Substitutions in a minibinder against a Gordonia Lsr2 family protein

The target is an Lsr2 family protein from Gordonia, and the sequence used here may represent one domain of it.

Target sequence: MSRIQTVTVVDDLDGRELDPEEAHTVAWTWLGVDYELDVSPANLDKIEEGKVTVAKLLVASTRVGGRRQVRGSSKRSGASKGSSSQNAQIREWALSNGFEVSPRGRIARDVVEAYEAAN

The starting design, a 92-residue minibinder: SPPMIVFKYQRSKEEIERFFRRIRRLAREYGFTALEEKENMASFRLGNVVNIMVYAKPDGELVLMREIFAEDEEENRRLAEIVESVFRRALQ

Predicted structure:
Amino acid sequence: MSRIQTVTVVDDLDGRELDPEEAHTVAWTWLGVDYELDVSPANLDKIEEGKVTVAKLLVASTRVGGRRQVRGSSKRSGASKGSSSQNAQIREWALSNGFEVSPRGRIARDVVEAYEAAN
Amino acid sequence: SPPMIVFKYQRSKEEIERFFRRIRRLAREYGFTALEEKENMASFRLGNVVNIMVYAKPDGELVLMREIFAEDEEENRRLAEIVESVFRRALQ
């Protein structure tokens, strides 16, 4: 007897079930926090066209990548000194390319990846 | 500060190379100024109101990013439609 595992995706803007082949993941960053949501092609078009407010995006999105696991000693505490110097370089580069970066602290993952692709 | 919106696609090496040729031409056609252009990354701006950045990862992921600096909602939508047109045509 075989087991078939199905993955069901839900459109995060309207709650409707999607075929996985139709689902699109949109990522976005605001005020130092990374988000993503899954949407239908129609709702992707709305986001691309600027028809979805930040408030609606916030409600519909899941916070991602930013779970620091601030459990005491295992993450950012104490190990990031060299990262501070590199972060300053990445911020300067991002600003020279016209992107506003969040205040001190974490740089959005997609900005870091863009920096790596360029350098 | 405005949100940075990110669109991600999986593409072949040939499709990515074509995308980069097209995006450079299309951005100029739409009046963007290039800020940086490299084999796997490019960034452009439109006046003081739009920045776009595109890059490709070795695993074939193509990442398109934009920020729109417009307080007026109607202007924001118009600028988003311009960016969407550039991206869509470059991806074809």
């Amino acid at each position: 007897m075989s087991r078939i595992q199905t993955v069901t995706v839900v459109d995060d803007l309207d709650g409707r079930e999607l075929d996985p082949e139709e689902a699109h993941t949109v990522a976005w960053t605001w005020l130092g926090v990374d988000y993503e949501l899954d949407v239908s092609p129609a709702n992707l078009d709305k986001i691309e066209e600027g028809k979805v407010t930040v408030a609606k995006l916030l409600v519909a999105s899941t916070r991602v990548g930013g779970r620091r696991q601030v459990r005491g000693s295992s993450k950012r505490s104490g190990a990031s000194k060299g990262s501070s110097s590199q972060n300053a370089q990445i911020r300067e580069w991002a600003l020279s390319n016209g992107f506003e970066v969040s205040p001190r602290g974490r740089i959005a993952r997609d900005v870091v990846e863009a920096y790596e692709a360029a350098n | 500060s405005p949100p940075m919106i990110v669109f991600k696609y999986q593409r072949s090496k040939e499709e990515i190379e074509r995308f980069f040729r097209r995006i450079r031409r299309l951005a100029r056609e739409y009046g963007f100024t290039a800020l940086e252009e490299k084999e796997n990354m490019a960034s452009f701006r439109l006046g003081n109101v739009v920045n776009i950045m595109v890059y490709a990862k070795p695993d074939g992921e193509l990442v398109l990013m934009r920020e729109i600096f417009a307080e007026d909602e109607e202007e924001n939508r118009r600028l988003a439609e311009i960016v969407e047109s550039v991206f869509r045509r470059a991806l074809q």

The site has two parts. In one, the binder's first strand pairs with the target strand running from V26 to W30, near a target helix carrying L44, I47, E48 and E49. In the other, the binder's sheet lies against the target's W93, N97, the loop around F99 and the helix from D110 to A118.

All structures and binding outcomes here are computed predictions, with no affinity measurements behind them. Each trial alters the running best, initially the starting design, and is compared with it.

1. The Y55L variant is predicted to leave the binder far less able to bind the target. On the binder's fourth strand, Y55 hydrogen-bonds to the target's D110 and E113 and rests against E113, A114 and A117. Leucine is shorter and has no hydroxyl, so it probably gives up both the bonds and some of the packing, though the variant cannot be placed reliably on the target.

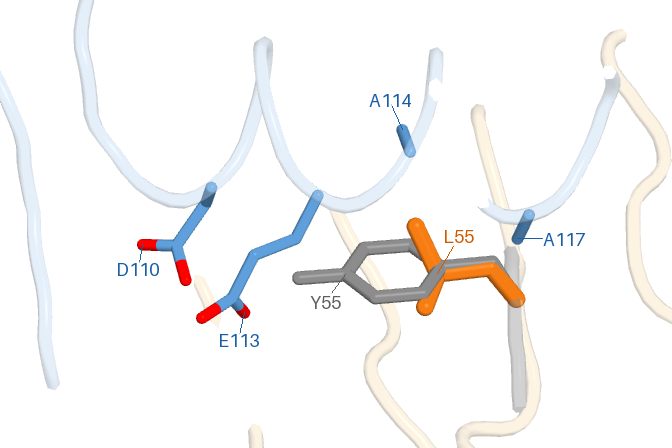
Y55L overlaid on the earlier design's pose, with the old side chain in gray, the new one in orange and target residues D110, E113, A114 and A117 in blue. Only one of the repeated predictions is pictured each time, with dashes for its possible hydrogen bonds; the text counts only contacts that most of the models share.

2. For N51H, predicted affinity is sharply down. The binder's N51, also on the fourth strand, hydrogen-bonds to the backbone of the target's G98 and lies against G98 and F99. No dependable binding arrangement emerges with histidine. Its larger ring may be unable to present a polar group where the small amide does.

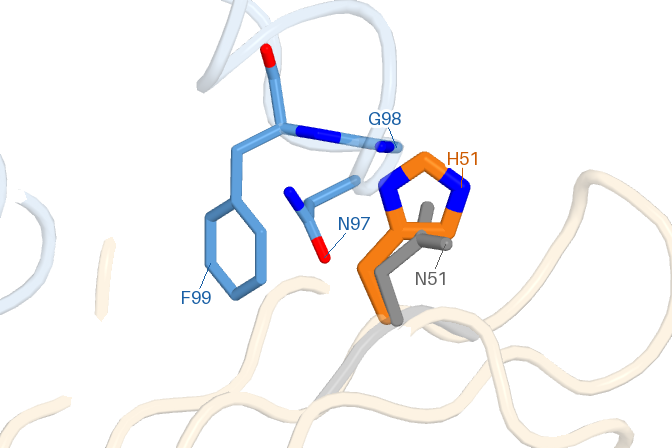
N51H overlaid on the earlier pose, beside target residues N97, G98 and F99.

3. The Y9D variant is expected to bind far less tightly than the running best. Y9, on the binder's first strand, hydrogen-bonds to the target's E48. The variant's placement is uncertain, but aspartate would plausibly lose that bond and bring a negative charge toward an acidic partner.

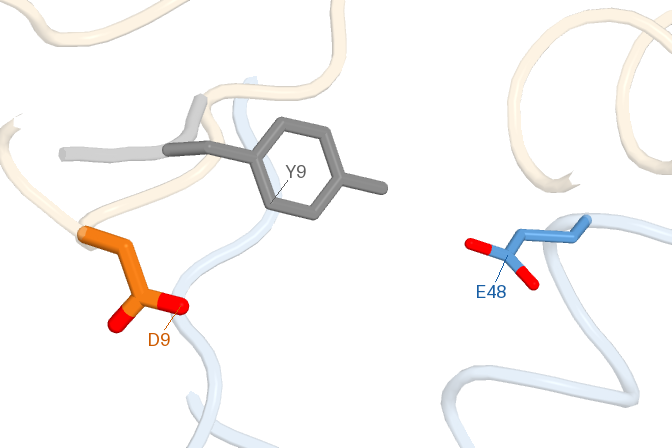
Y9D overlaid on the earlier pose, with target residue E48.

4. With M53N, the modelled interaction is severely undermined. M53 extends from the binder's fourth strand to the target's W93, N97, F99 and A114, a largely nonpolar group. The variant has no trustworthy pose, but a short, polar asparagine would probably fill this space poorly and be costly to remove from water.

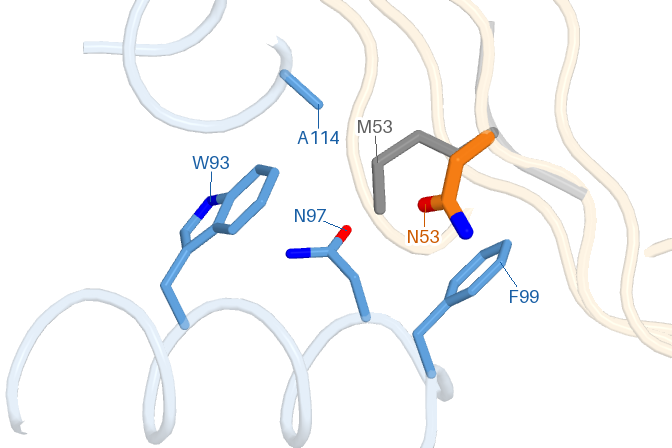
M53N overlaid on the earlier pose, among target residues W93, N97, F99 and A114.

5. M53F is worth a look because it greatly impairs predicted binding. Phenylalanine keeps the position nonpolar, yet this variant also fails to settle convincingly on the target. Taken with M53N, this suggests that shape matters as well as hydrophobicity: flexible methionine may fit against the target's W93 and F99 where a rigid ring cannot.

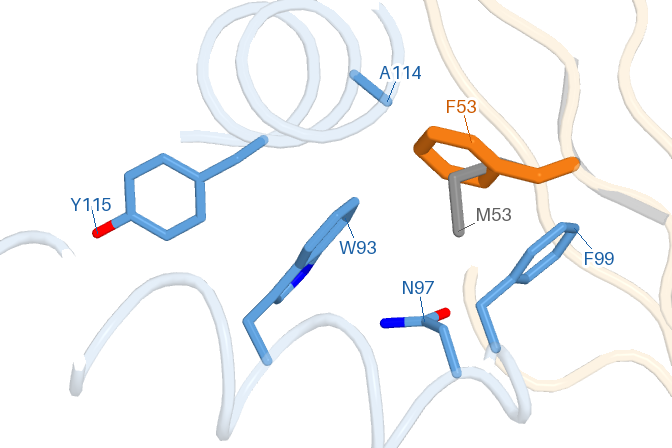
M53F overlaid on the earlier pose, among target residues W93, N97, F99, A114 and Y115.

6. The M65R variant is predicted to leave the binder less able to bind. M65, on its fifth strand, touches the target's F99, D110 and V111. Arginine could in principle pair with D110, but the modelled complex is too uncertain to establish any new contact. A charge beside the nonpolar F99 and V111 may cost more than such pairing returns.

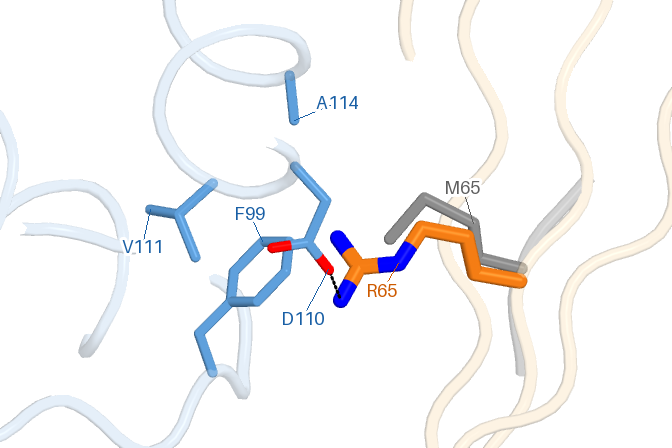
M65R with target residues F99, D110, V111 and A114.

7. For Y55W, computed affinity falls steeply. Tryptophan keeps an aromatic face for the target's helix, but it is bulkier and lacks the hydroxyl that tyrosine offers the target's D110 and E113. Its own contacts cannot be assigned with confidence. Together with Y55L, the result suggests that both the size and the hydroxyl of tyrosine matter.

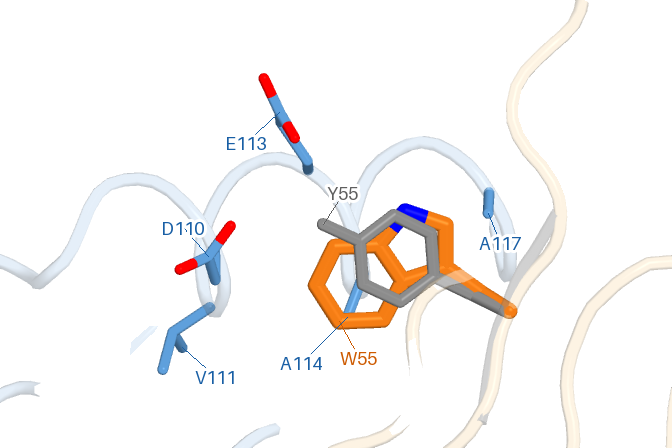
Y55W overlaid on the earlier pose, with target residues D110, V111, E113, A114 and A117.

8. The E67Q variant is expected to bind far more tightly than the running best, and it is carried forward. At this position on the binder's fifth strand, both side chains lie against the target's F99 and hydrogen-bond to the backbone of its E100. The likely benefit is that glutamine keeps the shape while removing a negative charge near the acidic E100. Elsewhere, the binder's N51 gains a hydrogen bond to the target's N97 backbone. The binder's M4 and M53 lose touch with the target's T29 and A114, respectively, and its Y55 loses the bond to the target's D110 backbone, so a design can improve even as some contacts disappear.

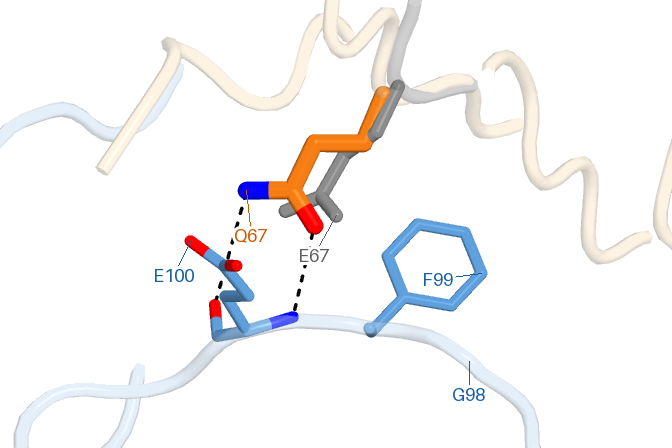
E67Q beside target residues G98, F99 and E100.

9. With K8R, the predicted interaction is greatly weakened. K8, on the binder's first strand, forms a salt bridge with the target's D110. Arginine keeps the bridge but also comes close to the target's positively charged R109, and that repulsion may explain the loss. Added packing of the binder's M4, M41 and M53 against the target's T29, A117 and A114, respectively, does not make up for it.

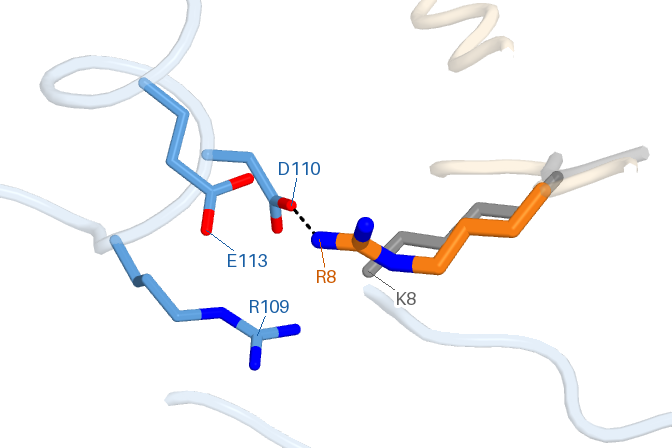
K8R with target residues R109, D110 and E113.

10. I52L deserves a look because it strongly impairs modelled binding. On the binder's fourth strand, isoleucine and leucine alike only graze the target's F99, and the binder's M53 and M65 even gain contact with the target's A114 and V111. The contacts do not explain this result. One possibility is that the beta-branched isoleucine better supports the strand that carries N51, M53 and Y55.

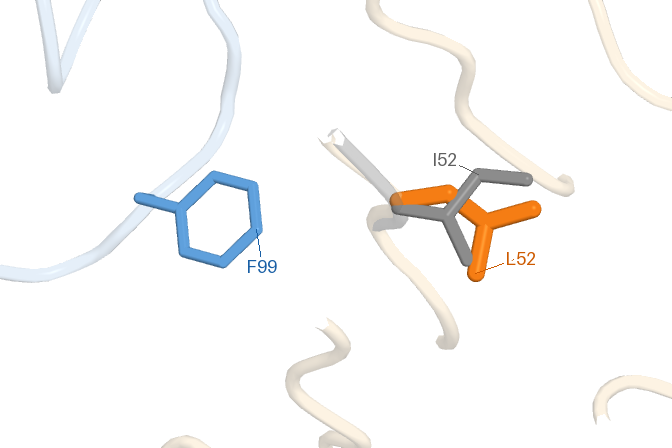
I52L near target residue F99.

11. The P3L variant is predicted to leave the binder much less able to bind. P3, in the loop before the binder's first strand, nestles against the target's W28, W30 and V54. Leucine is also nonpolar, but it yields no reliable complex. Proline's compact ring may suit the tryptophan faces while holding the backbone in position for strand pairing.

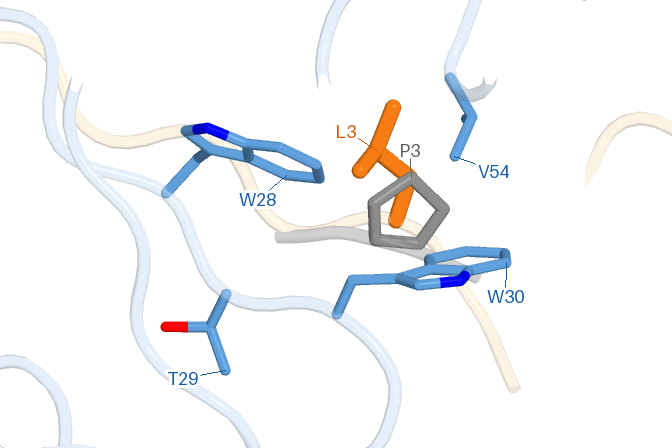
P3L with target residues W28, T29, W30 and V54.

12. For R77Q, predicted affinity is up, and the substitution joins E67Q in the running best. R77, on the binder's second helix, only brushes the target's E49 and G50. Glutamine settles against the target's G50 and K51, and the binder's E81 gains packing with the target's E49. A shorter, neutral side chain probably sits more comfortably beside the positive K51 than arginine does.

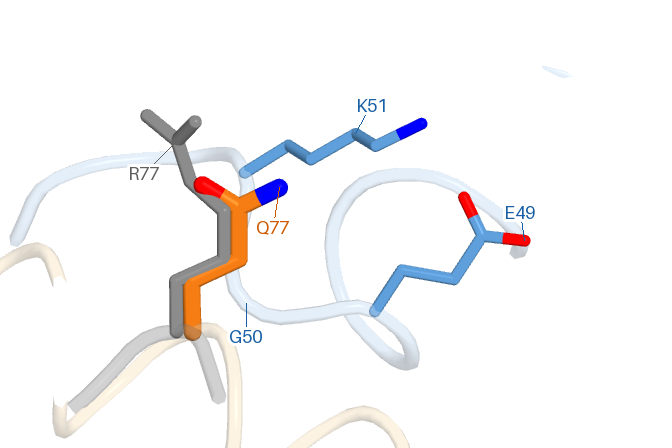
R77Q beside target residues E49, G50 and K51.

13. The N51M variant is expected to bind less tightly than the running best. Methionine still touches the target's G98 and F99, but it cannot make the hydrogen bond that asparagine now forms with the target's N97 backbone. The binder's M65 gains contact with the target's V111, without offsetting the loss. Read alongside N51H, this points to a preference for a small amide that can bond to the target's backbone.

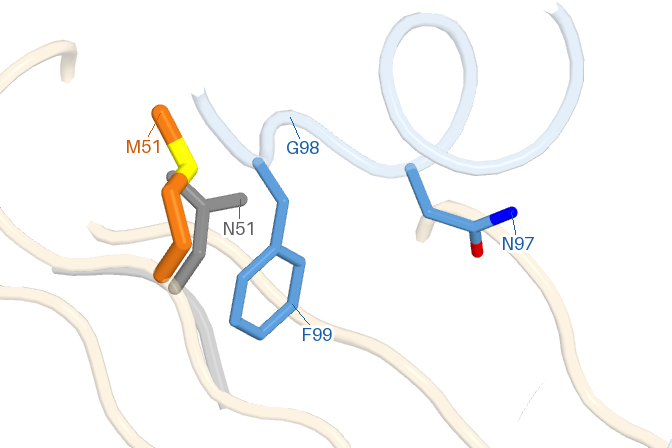
N51M with target residues N97, G98 and F99.

14. With F7L, the computed interaction is undermined. F7, on the binder's first strand, spans the target's V26, L44, I47 and E48, whereas leucine reaches only E48. Lost coverage of this nonpolar patch is the likely cause. The decline comes despite a new salt bridge from the binder's R88 to the target's D45 and renewed contact between the binder's M4 and the target's T29.

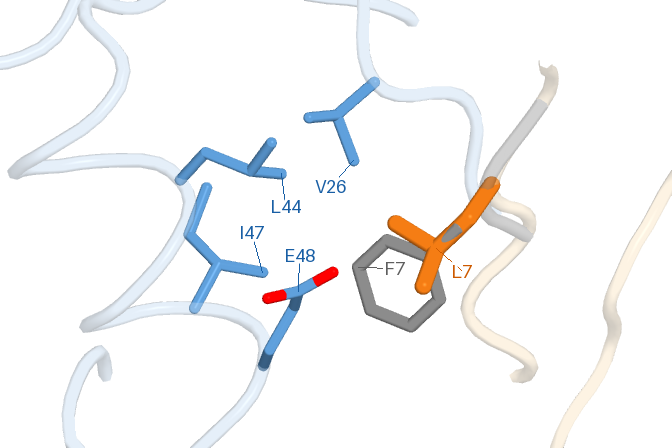
F7L among target residues V26, L44, I47 and E48.

15. E81D is worth examining because it reduces predicted binding. E81, on the binder's second helix, leans against the target's E49, which aspartate scarcely reaches. The charge is unchanged and the side chain is one methylene shorter, so the loss probably comes from reduced reach.

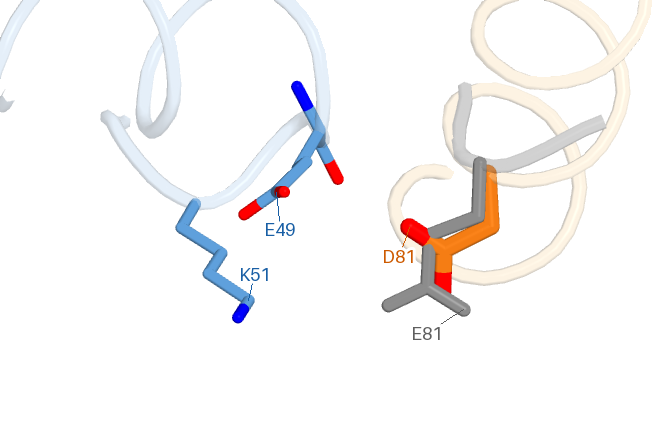
E81D with target residues E49 and K51.

16. The Y9F variant is predicted to leave the binder far less able to hold the target. Without the hydroxyl, the hydrogen bond to the target's E48 disappears and the ring hardly meets that residue. The binder's R66 also loses its bond to the E48 backbone, and its Q77 comes away from the target's G50 and K51. Since Y9D fares badly too, the tyrosine hydroxyl plausibly anchors this side of the interface.

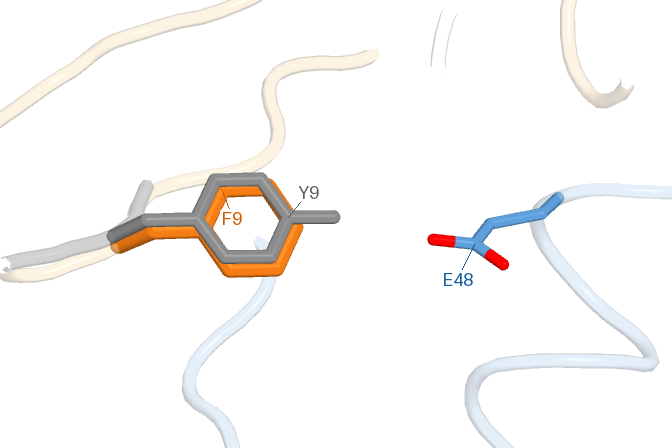
Y9F beside target residue E48.

17. The P3A variant is expected to bind much less tightly than the running best. Alanine offers less surface to the target's W28, W30 and V54 and frees the binder's backbone, although the variant's placement is too doubtful to show new contacts. Both a larger and a smaller nonpolar replacement do poorly, which suggests that the proline ring itself matters.

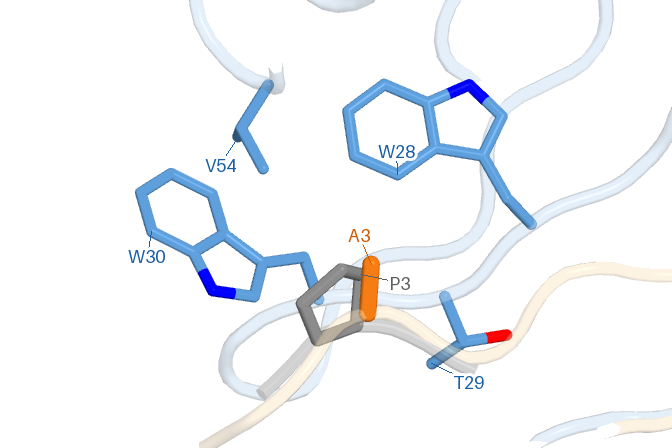
P3A overlaid on the earlier pose, with target residues W28, T29, W30 and V54.

The best design overall is E67Q+R77Q. It is predicted to bind far better than the starting design, and its interface is modelled with confidence.

Final sequence: SPPMIVFKYQRSKEEIERFFRRIRRLAREYGFTALEEKENMASFRLGNVVNIMVYAKPDGELVLMRQIFAEDEEENQRLAEIVESVFRRALQ

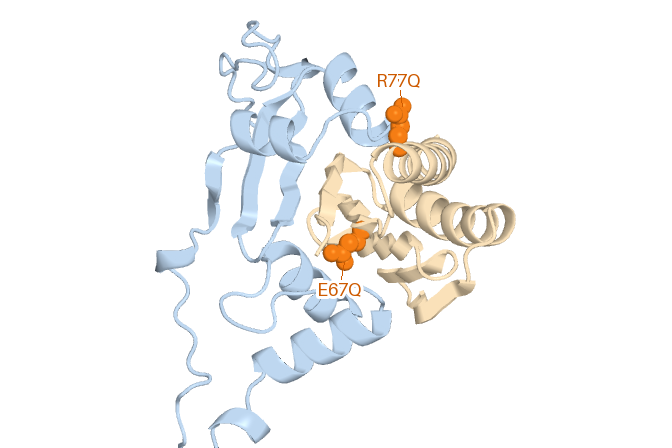
The whole final complex, with the target in pale blue, the binder in pale orange and the E67Q+R77Q side chains as orange spheres.

Against this target, the predictions favor a binder that pairs its first strand with the target's A27 and T29 and surrounds that pairing with closely fitted side chains. On the binder, these are proline at 3 for the target's tryptophans, phenylalanine at 7 for the nonpolar patch, lysine at 8 for the target's D110 and tyrosine at 9 for its E48. Across the binder's sheet, they favor a small amide at 51, isoleucine at 52, flexible methionines at 53 and 65 around the target's F99, and tyrosine at 55 against the helix bearing D110 and E113.

They also favor neutral glutamine at binder positions 67 and 77, near the target's E100 and K51, and the full length of glutamate at 81. The changes to avoid are those that remove hydrogen-bonding groups, alter the shape of well-fitted nonpolar side chains, or bring like charges toward the target's K51, E100 or R109. Even conservative substitutions can carry a large predicted cost at this site.